User: The target is a DUF952 domain-containing protein from Cytophagales.

Target sequence: MLYRIAQPADWQQAQDTGFFASADLTAEGFIHASELAQVLETARLYYRNSPDAVLLEVPEKGLAAAGVRVEREWAAGRQAWFPHVFGRIPLASISRCWPFPVAPDGSAQLPPELG

Starting nanobody sequence: QVQLQESGGGLVQAGGSLRLSCTTSGFTFSAASLSWFRQAPGEEREFVGAIIAISNSPDYADSVKGRFTISRDNAKNTFYLQMNSLKTEDTAVYYCAKAKDFFDMYYPGGIYYWGQGTQVTVSS

All structures and binding effects here are computed predictions, not measurements.

How would binding to the target shift if the binder took on D104L?

Model: It would likely weaken sharply. Asp104, in the binder's CDR3, rests against target Ala75 and hydrogen-bonds to the backbone of Ala76 and Gly77. Leucine's side chain cannot make those bonds and only grazes that stretch, which probably explains the loss.

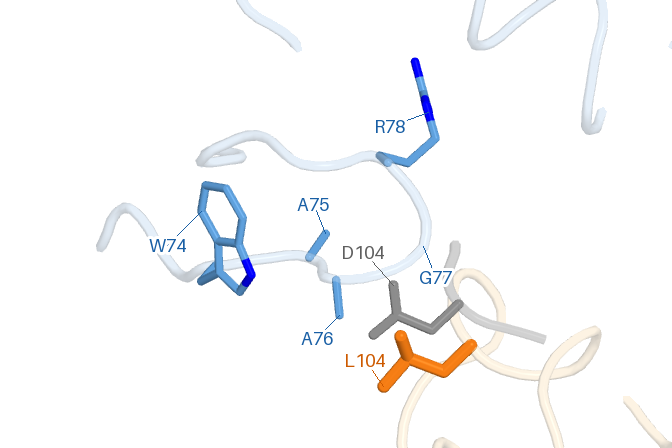
D104L is shown with the old side chain gray, the new one orange, and target residues including Ala75, Ala76 and Gly77 blue. Dashes in these pictures mark polar contacts in a single prediction; the text follows the consensus of the predictions, so the two can differ.

User: Does K100E improve binding to the target?

Model: No, it is predicted to be roughly neutral. Lys100 in CDR3 only brushes target Glu28 and Phe30, and glutamate just brushes Glu28. With so little contact, reversing the charge seems to matter little.

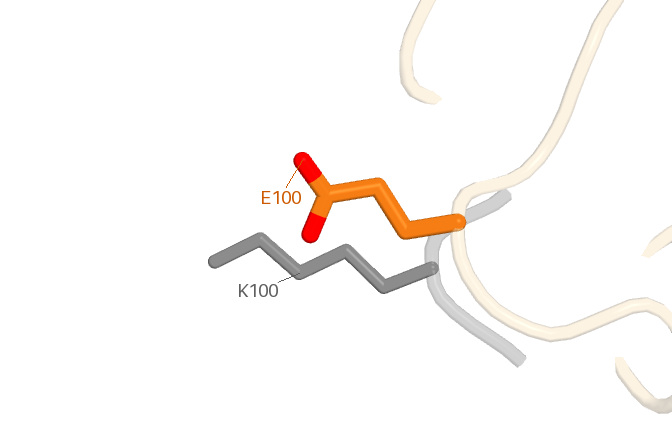
K100E is shown with no target residue close enough to draw.

User: Help me understand the effect of F103E on how well the binder recognises the target.

Model: Predicted recognition suffers badly. Phe103 in CDR3 nestles among target His32, Thr42, Tyr46, Ala75, Arg78 and Phe82. Glutamate gains a hydrogen bond to target His84 but loses Thr42, Ala75 and Arg78. A charged group is probably a poor substitute for a ring in this aromatic pocket.

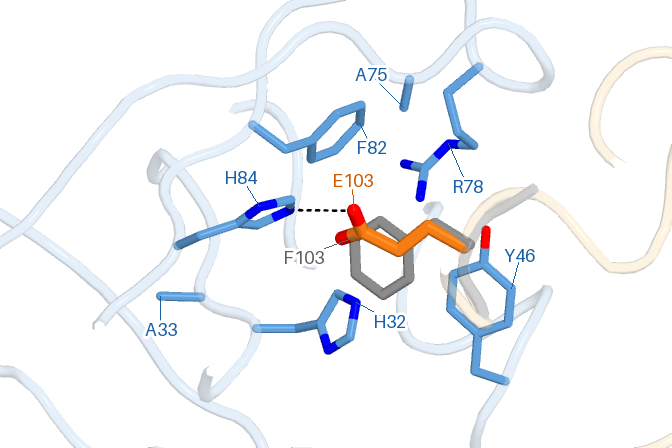
F103E is shown among target residues including His32, Tyr46, Phe82 and His84.

User: Tell me whether F102R leaves binding better or worse than in the working design.

Model: Far worse, by prediction. Phe102 in CDR3 lies against target Asp24, Glu28, His32 and Tyr46, and its backbone hydrogen-bonds to Glu28. Arginine might seem suited to the acidic neighbours, but the mutant cannot be placed reliably on the target, so there are no new contacts to interpret.

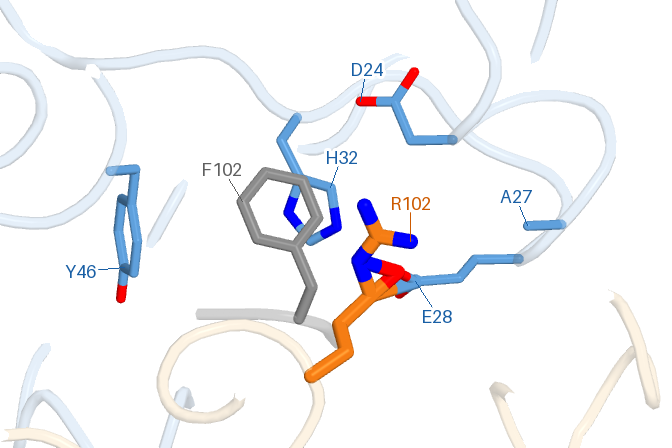
F102R is shown beside target Asp24, Glu28, His32 and Tyr46.

User: How would binding shift with S55L?

Model: It would likely weaken. Ser55 in CDR2 skims target Gln7 and Tyr46. Leucine settles against target Tyr46 and Tyr47, while the binder's Ile54 loses its contact with Tyr46. The extra bulk may disturb the loop, though the contacts give no clear cause.

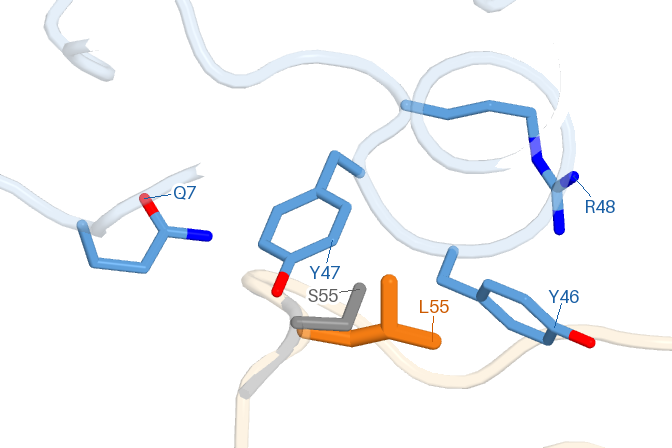
S55L is shown near target Gln7, Tyr46, Tyr47 and Arg48.

User: Does A53Y improve binding?

Model: No, it makes predicted binding much worse. Ala53 in CDR2 hardly reaches target Ala23, whereas tyrosine presses on Ala23 and Asp24 and hydrogen-bonds to Glu28. However, the binder's CDR1 loses contact: Thr28 leaves target Thr26, and Ala31 leaves target Ala23 and Thr26. The large ring may wedge that loop away.

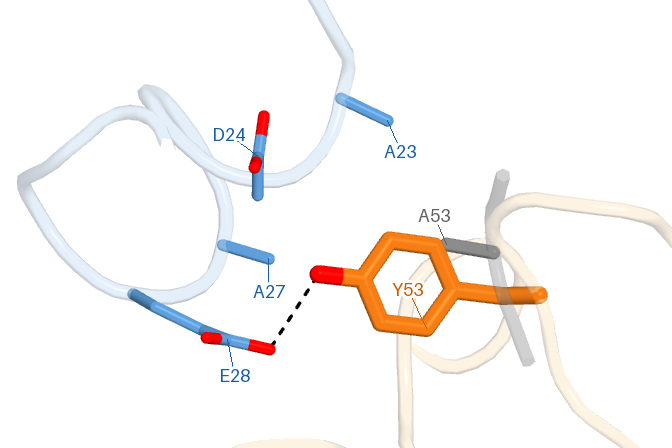
A53Y is shown beside target Ala23, Asp24, Ala27 and Glu28.

User: I wonder how D101W affects recognition of the target.

Model: Recognition is expected to suffer. Asp101 in CDR3 touches target Phe30 and hydrogen-bonds to His32 and His84, despite the like charge of target Glu28 nearby. Tryptophan covers all of these and reaches Glu73, but forfeits the hydrogen bonds, which appear to be worth more than the added packing.

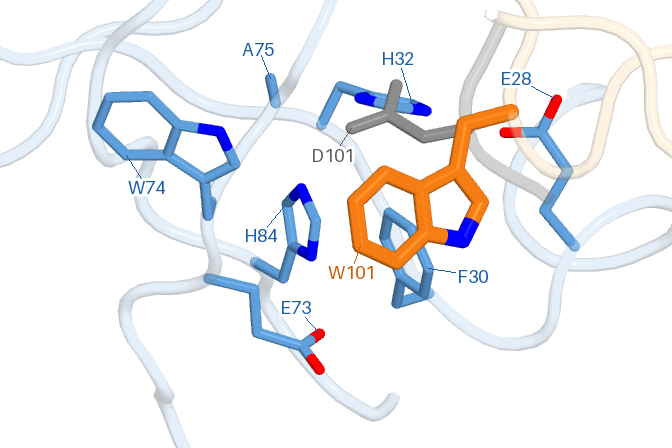
D101W is shown with target Glu28, Phe30, His32, Glu73 and His84.

User: Tell me whether F102I binds better or worse than the working design.

Model: Neither; modelled binding looks about equal. Of the phenylalanine's target partners, isoleucine keeps only His32. CDR2 contacts also rearrange, with binder Ser55 gaining hydrogen bonds to target Gln7 and Tyr46, and binder Asp59 losing its salt bridge to target Arg48. A smaller hydrophobic residue seems tolerable, but the working design keeps Phe102.

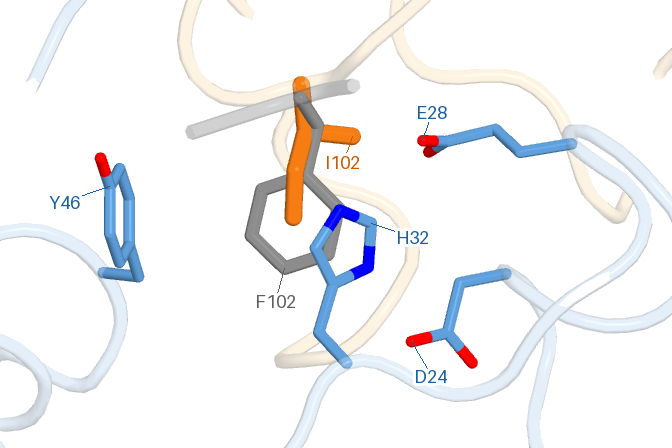
F102I is shown beside target Asp24, Glu28, His32 and Tyr46.

User: How would binding shift if the binder took on F103N?

Model: It would probably weaken. Asparagine still meets target Arg78 and Phe82 and adds a hydrogen bond to Arg78, but the ring's packing against His32, Thr42, Tyr46 and Ala75 is gone. As with glutamate, a new polar bond apparently cannot make up for an underfilled pocket.

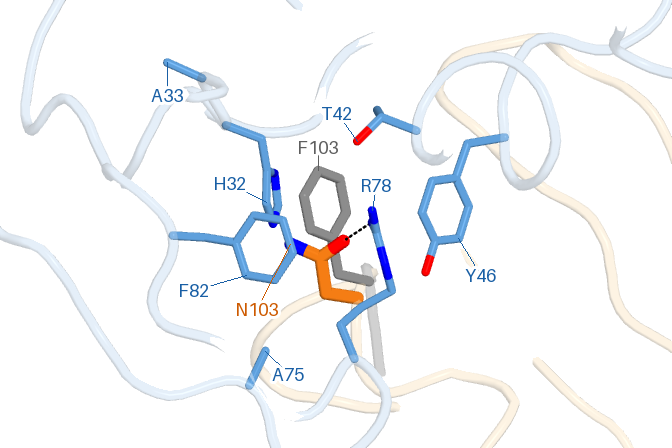
F103N is shown among target residues including His32, Tyr46, Arg78 and Phe82.

User: Does D101Y improve binding to the target?

Model: No, computed binding is worse. Tyrosine leans on target Phe30 and His84 without reproducing the aspartate's hydrogen bonds to His32 and His84. That again suggests the histidines favor a small hydrogen-bond acceptor over a ring.

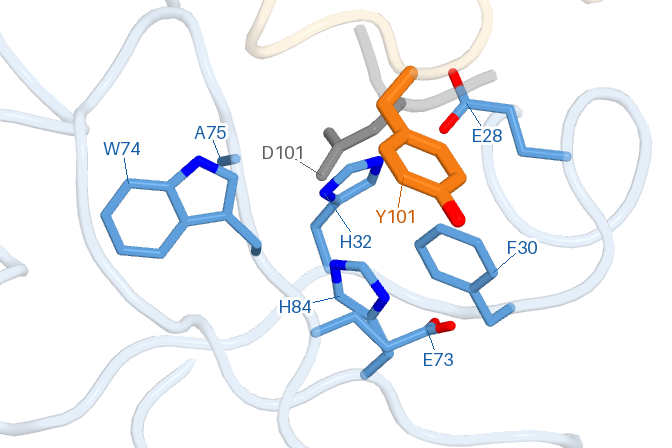
D101Y is shown with target Glu28, Phe30, His32 and His84.

User: What effect does T28S have on recognition?

Model: Predicted recognition looks essentially the same. Thr28 in CDR1 rests on target Thr26, and serine, lacking the methyl group, only grazes it. That contact seems to contribute little by itself.

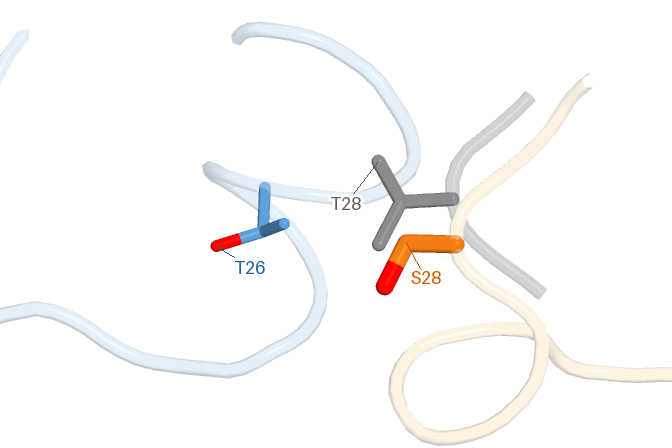
T28S is shown next to target Thr26.

User: Tell me whether D104N leaves binding better or worse.

Model: Much worse, according to the prediction. Asparagine is close to aspartate in size, yet this mutant has no dependable bound arrangement. Together with the leucine result, that suggests the target backbone at Ala76 and Gly77 needs the carboxylate itself.

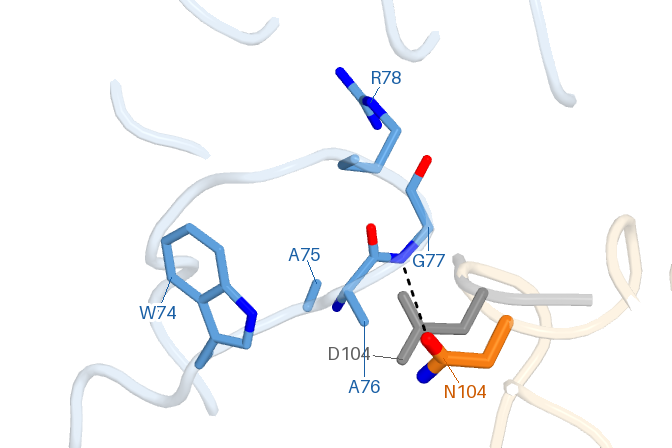
D104N is shown beside the target stretch from Trp74 to Arg78.

User: How would binding shift with D59T?

Model: It would probably strengthen, and this mutant becomes the working design. Asp59 in CDR2 forms a salt bridge with target Arg48, while threonine has no lasting target contact. Elsewhere, binder Tyr106 gains packing against target Leu45, and binder Ile54 loses target Tyr46. These changes do not clearly explain the gain, but the salt bridge appears dispensable.

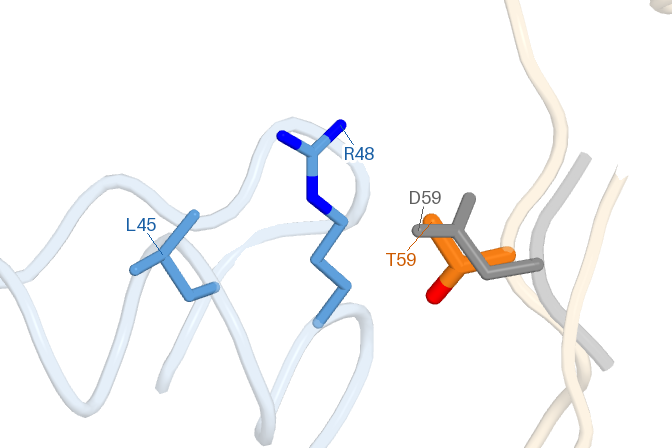
D59T is shown with target Leu45 and Arg48.

User: Does adding D101H improve binding?

Model: No, it is predicted to make binding worse. In the working design, Asp101 sits against target His32 and hydrogen-bonds to it. Histidine trades that for contact with target Phe30. Like tryptophan and tyrosine, it removes the like charge near target Glu28, but losing the hydrogen bond probably costs more.

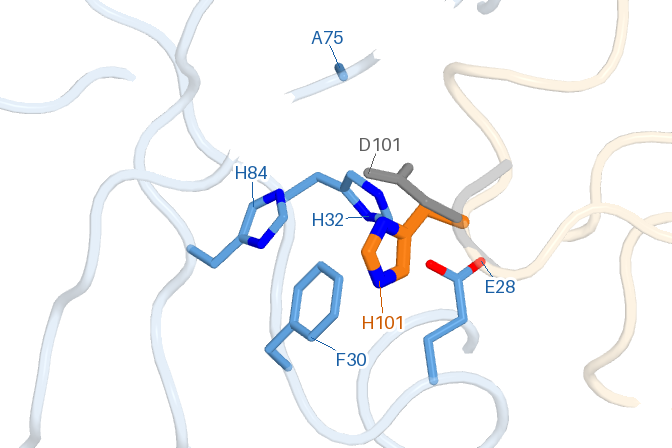
D101H is shown near target Glu28, Phe30, His32 and His84.

User: Help me understand what I54F does to recognition.

Model: Modelled recognition is essentially unchanged, so Ile54 stays. This CDR2 residue packs against target Tyr47 and hydrogen-bonds through its backbone to Gln7. Phenylalanine preserves both interactions and also lies against Gln7, with no evident benefit from the larger surface.

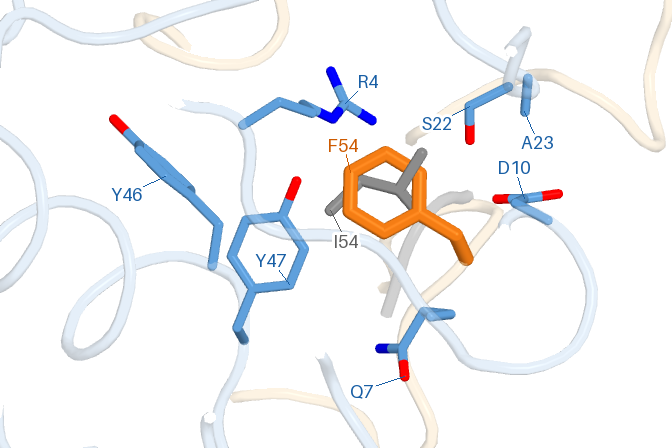
I54F is shown among target residues including Gln7, Ala23, Tyr46 and Tyr47.

User: With D59T in place, tell me whether D104L binds better or worse than the working design.

Model: Far worse in the prediction, as before. Binder Asp104 still hydrogen-bonds to the backbone of target Ala76 and Gly77, and with leucine the binder's placement becomes uncertain. The need for aspartate seems to persist in this background.

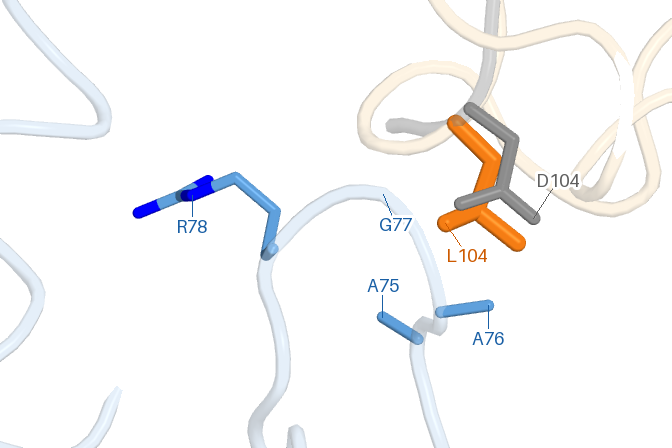
D104L is shown beside target Ala75, Ala76, Gly77 and Arg78.

User: How would binding shift if the binder took on P58L?

Model: It would probably strengthen, making D59T+P58L the working design. Pro58 in CDR2 has no persistent target contact, and leucine merely brushes target Arg48. Nearby, binder Ile54 gains packing against target Ala23 and Asp24, and binder Ser55 takes over its backbone hydrogen bond to target Gln7, though CDR3 sheds some packing. Removing proline's backbone constraint may let CDR2 settle more favorably.

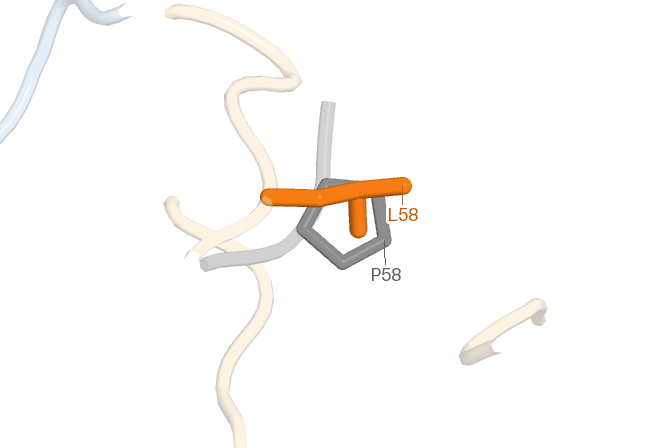
P58L is shown with no target residue near enough to draw.

User: Does G110L improve binding to the target?

Model: Yes, predicted binding improves, and the edit is kept. Gly110 in CDR3 has no side chain and no stable hold on the target, whereas leucine reaches target Ala76. This added hydrophobic contact plausibly outweighs the loss of binder Phe103's backbone hydrogen bond to target Tyr46.

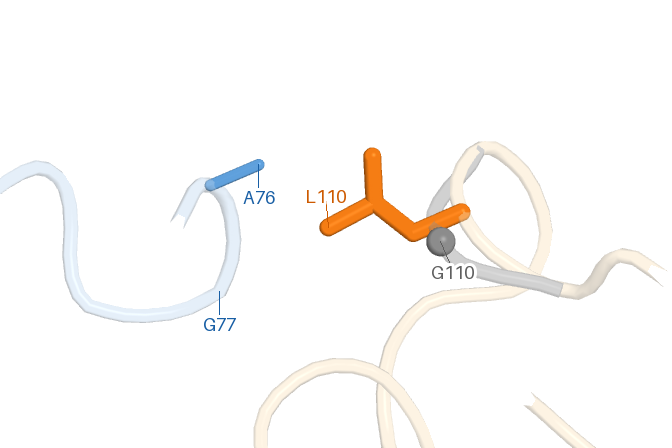
G110L is shown next to target Ala76 and Gly77.

User: Which design ranks best overall?

Model: D59T+P58L+G110L, which is predicted to bind far better than the starting nanobody and has a confidently modelled interface.

Its sequence is: QVQLQESGGGLVQAGGSLRLSCTTSGFTFSAASLSWFRQAPGEEREFVGAIIAISNSLTYADSVKGRFTISRDNAKNTFYLQMNSLKTEDTAVYYCAKAKDFFDMYYPGLIYYWGQGTQVTVSS

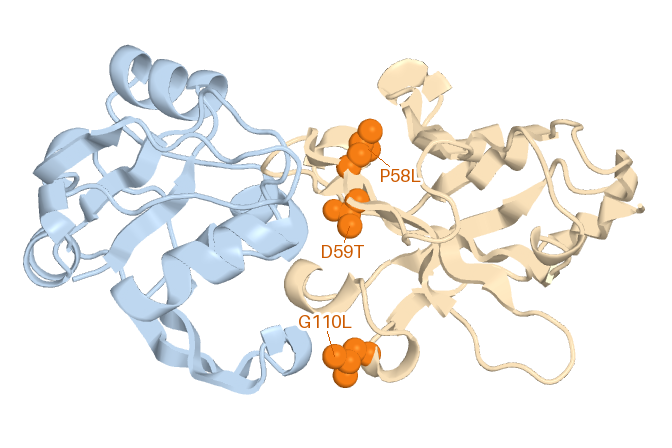
The whole final complex shows the target in pale blue, the binder in pale orange, and side chains that differ from the start as orange spheres.

User: What does this target want from a binder?

Model: The predictions favor an interface built around CDR3. Binder Phe103 supplies a hydrophobic ring for the pocket lined by target His32, Tyr46, Ala75, Arg78 and Phe82. Binder position 102 suits a hydrophobic side chain, either phenylalanine or isoleucine. On either side, small acidic residues make the hydrogen bonds: Asp101 to target His32, and Asp104 to the target backbone around Gly77. Binder Leu110 adds nonpolar contact with target Ala76, and binder Tyr106, though not varied, lies against target Leu45 and Tyr46.

In CDR2, they favor keeping Ala53 and Ser55 small, and accept isoleucine or phenylalanine at 54 against target Tyr47. Binder Leu58 and Thr59 are preferred too, probably for indirect effects.

They disfavor rings at binder position 101, arginine at 102, polar replacements at 103, loss of the carboxylate at 104, and added bulk at 53 or 55, even when the replacement makes new contacts.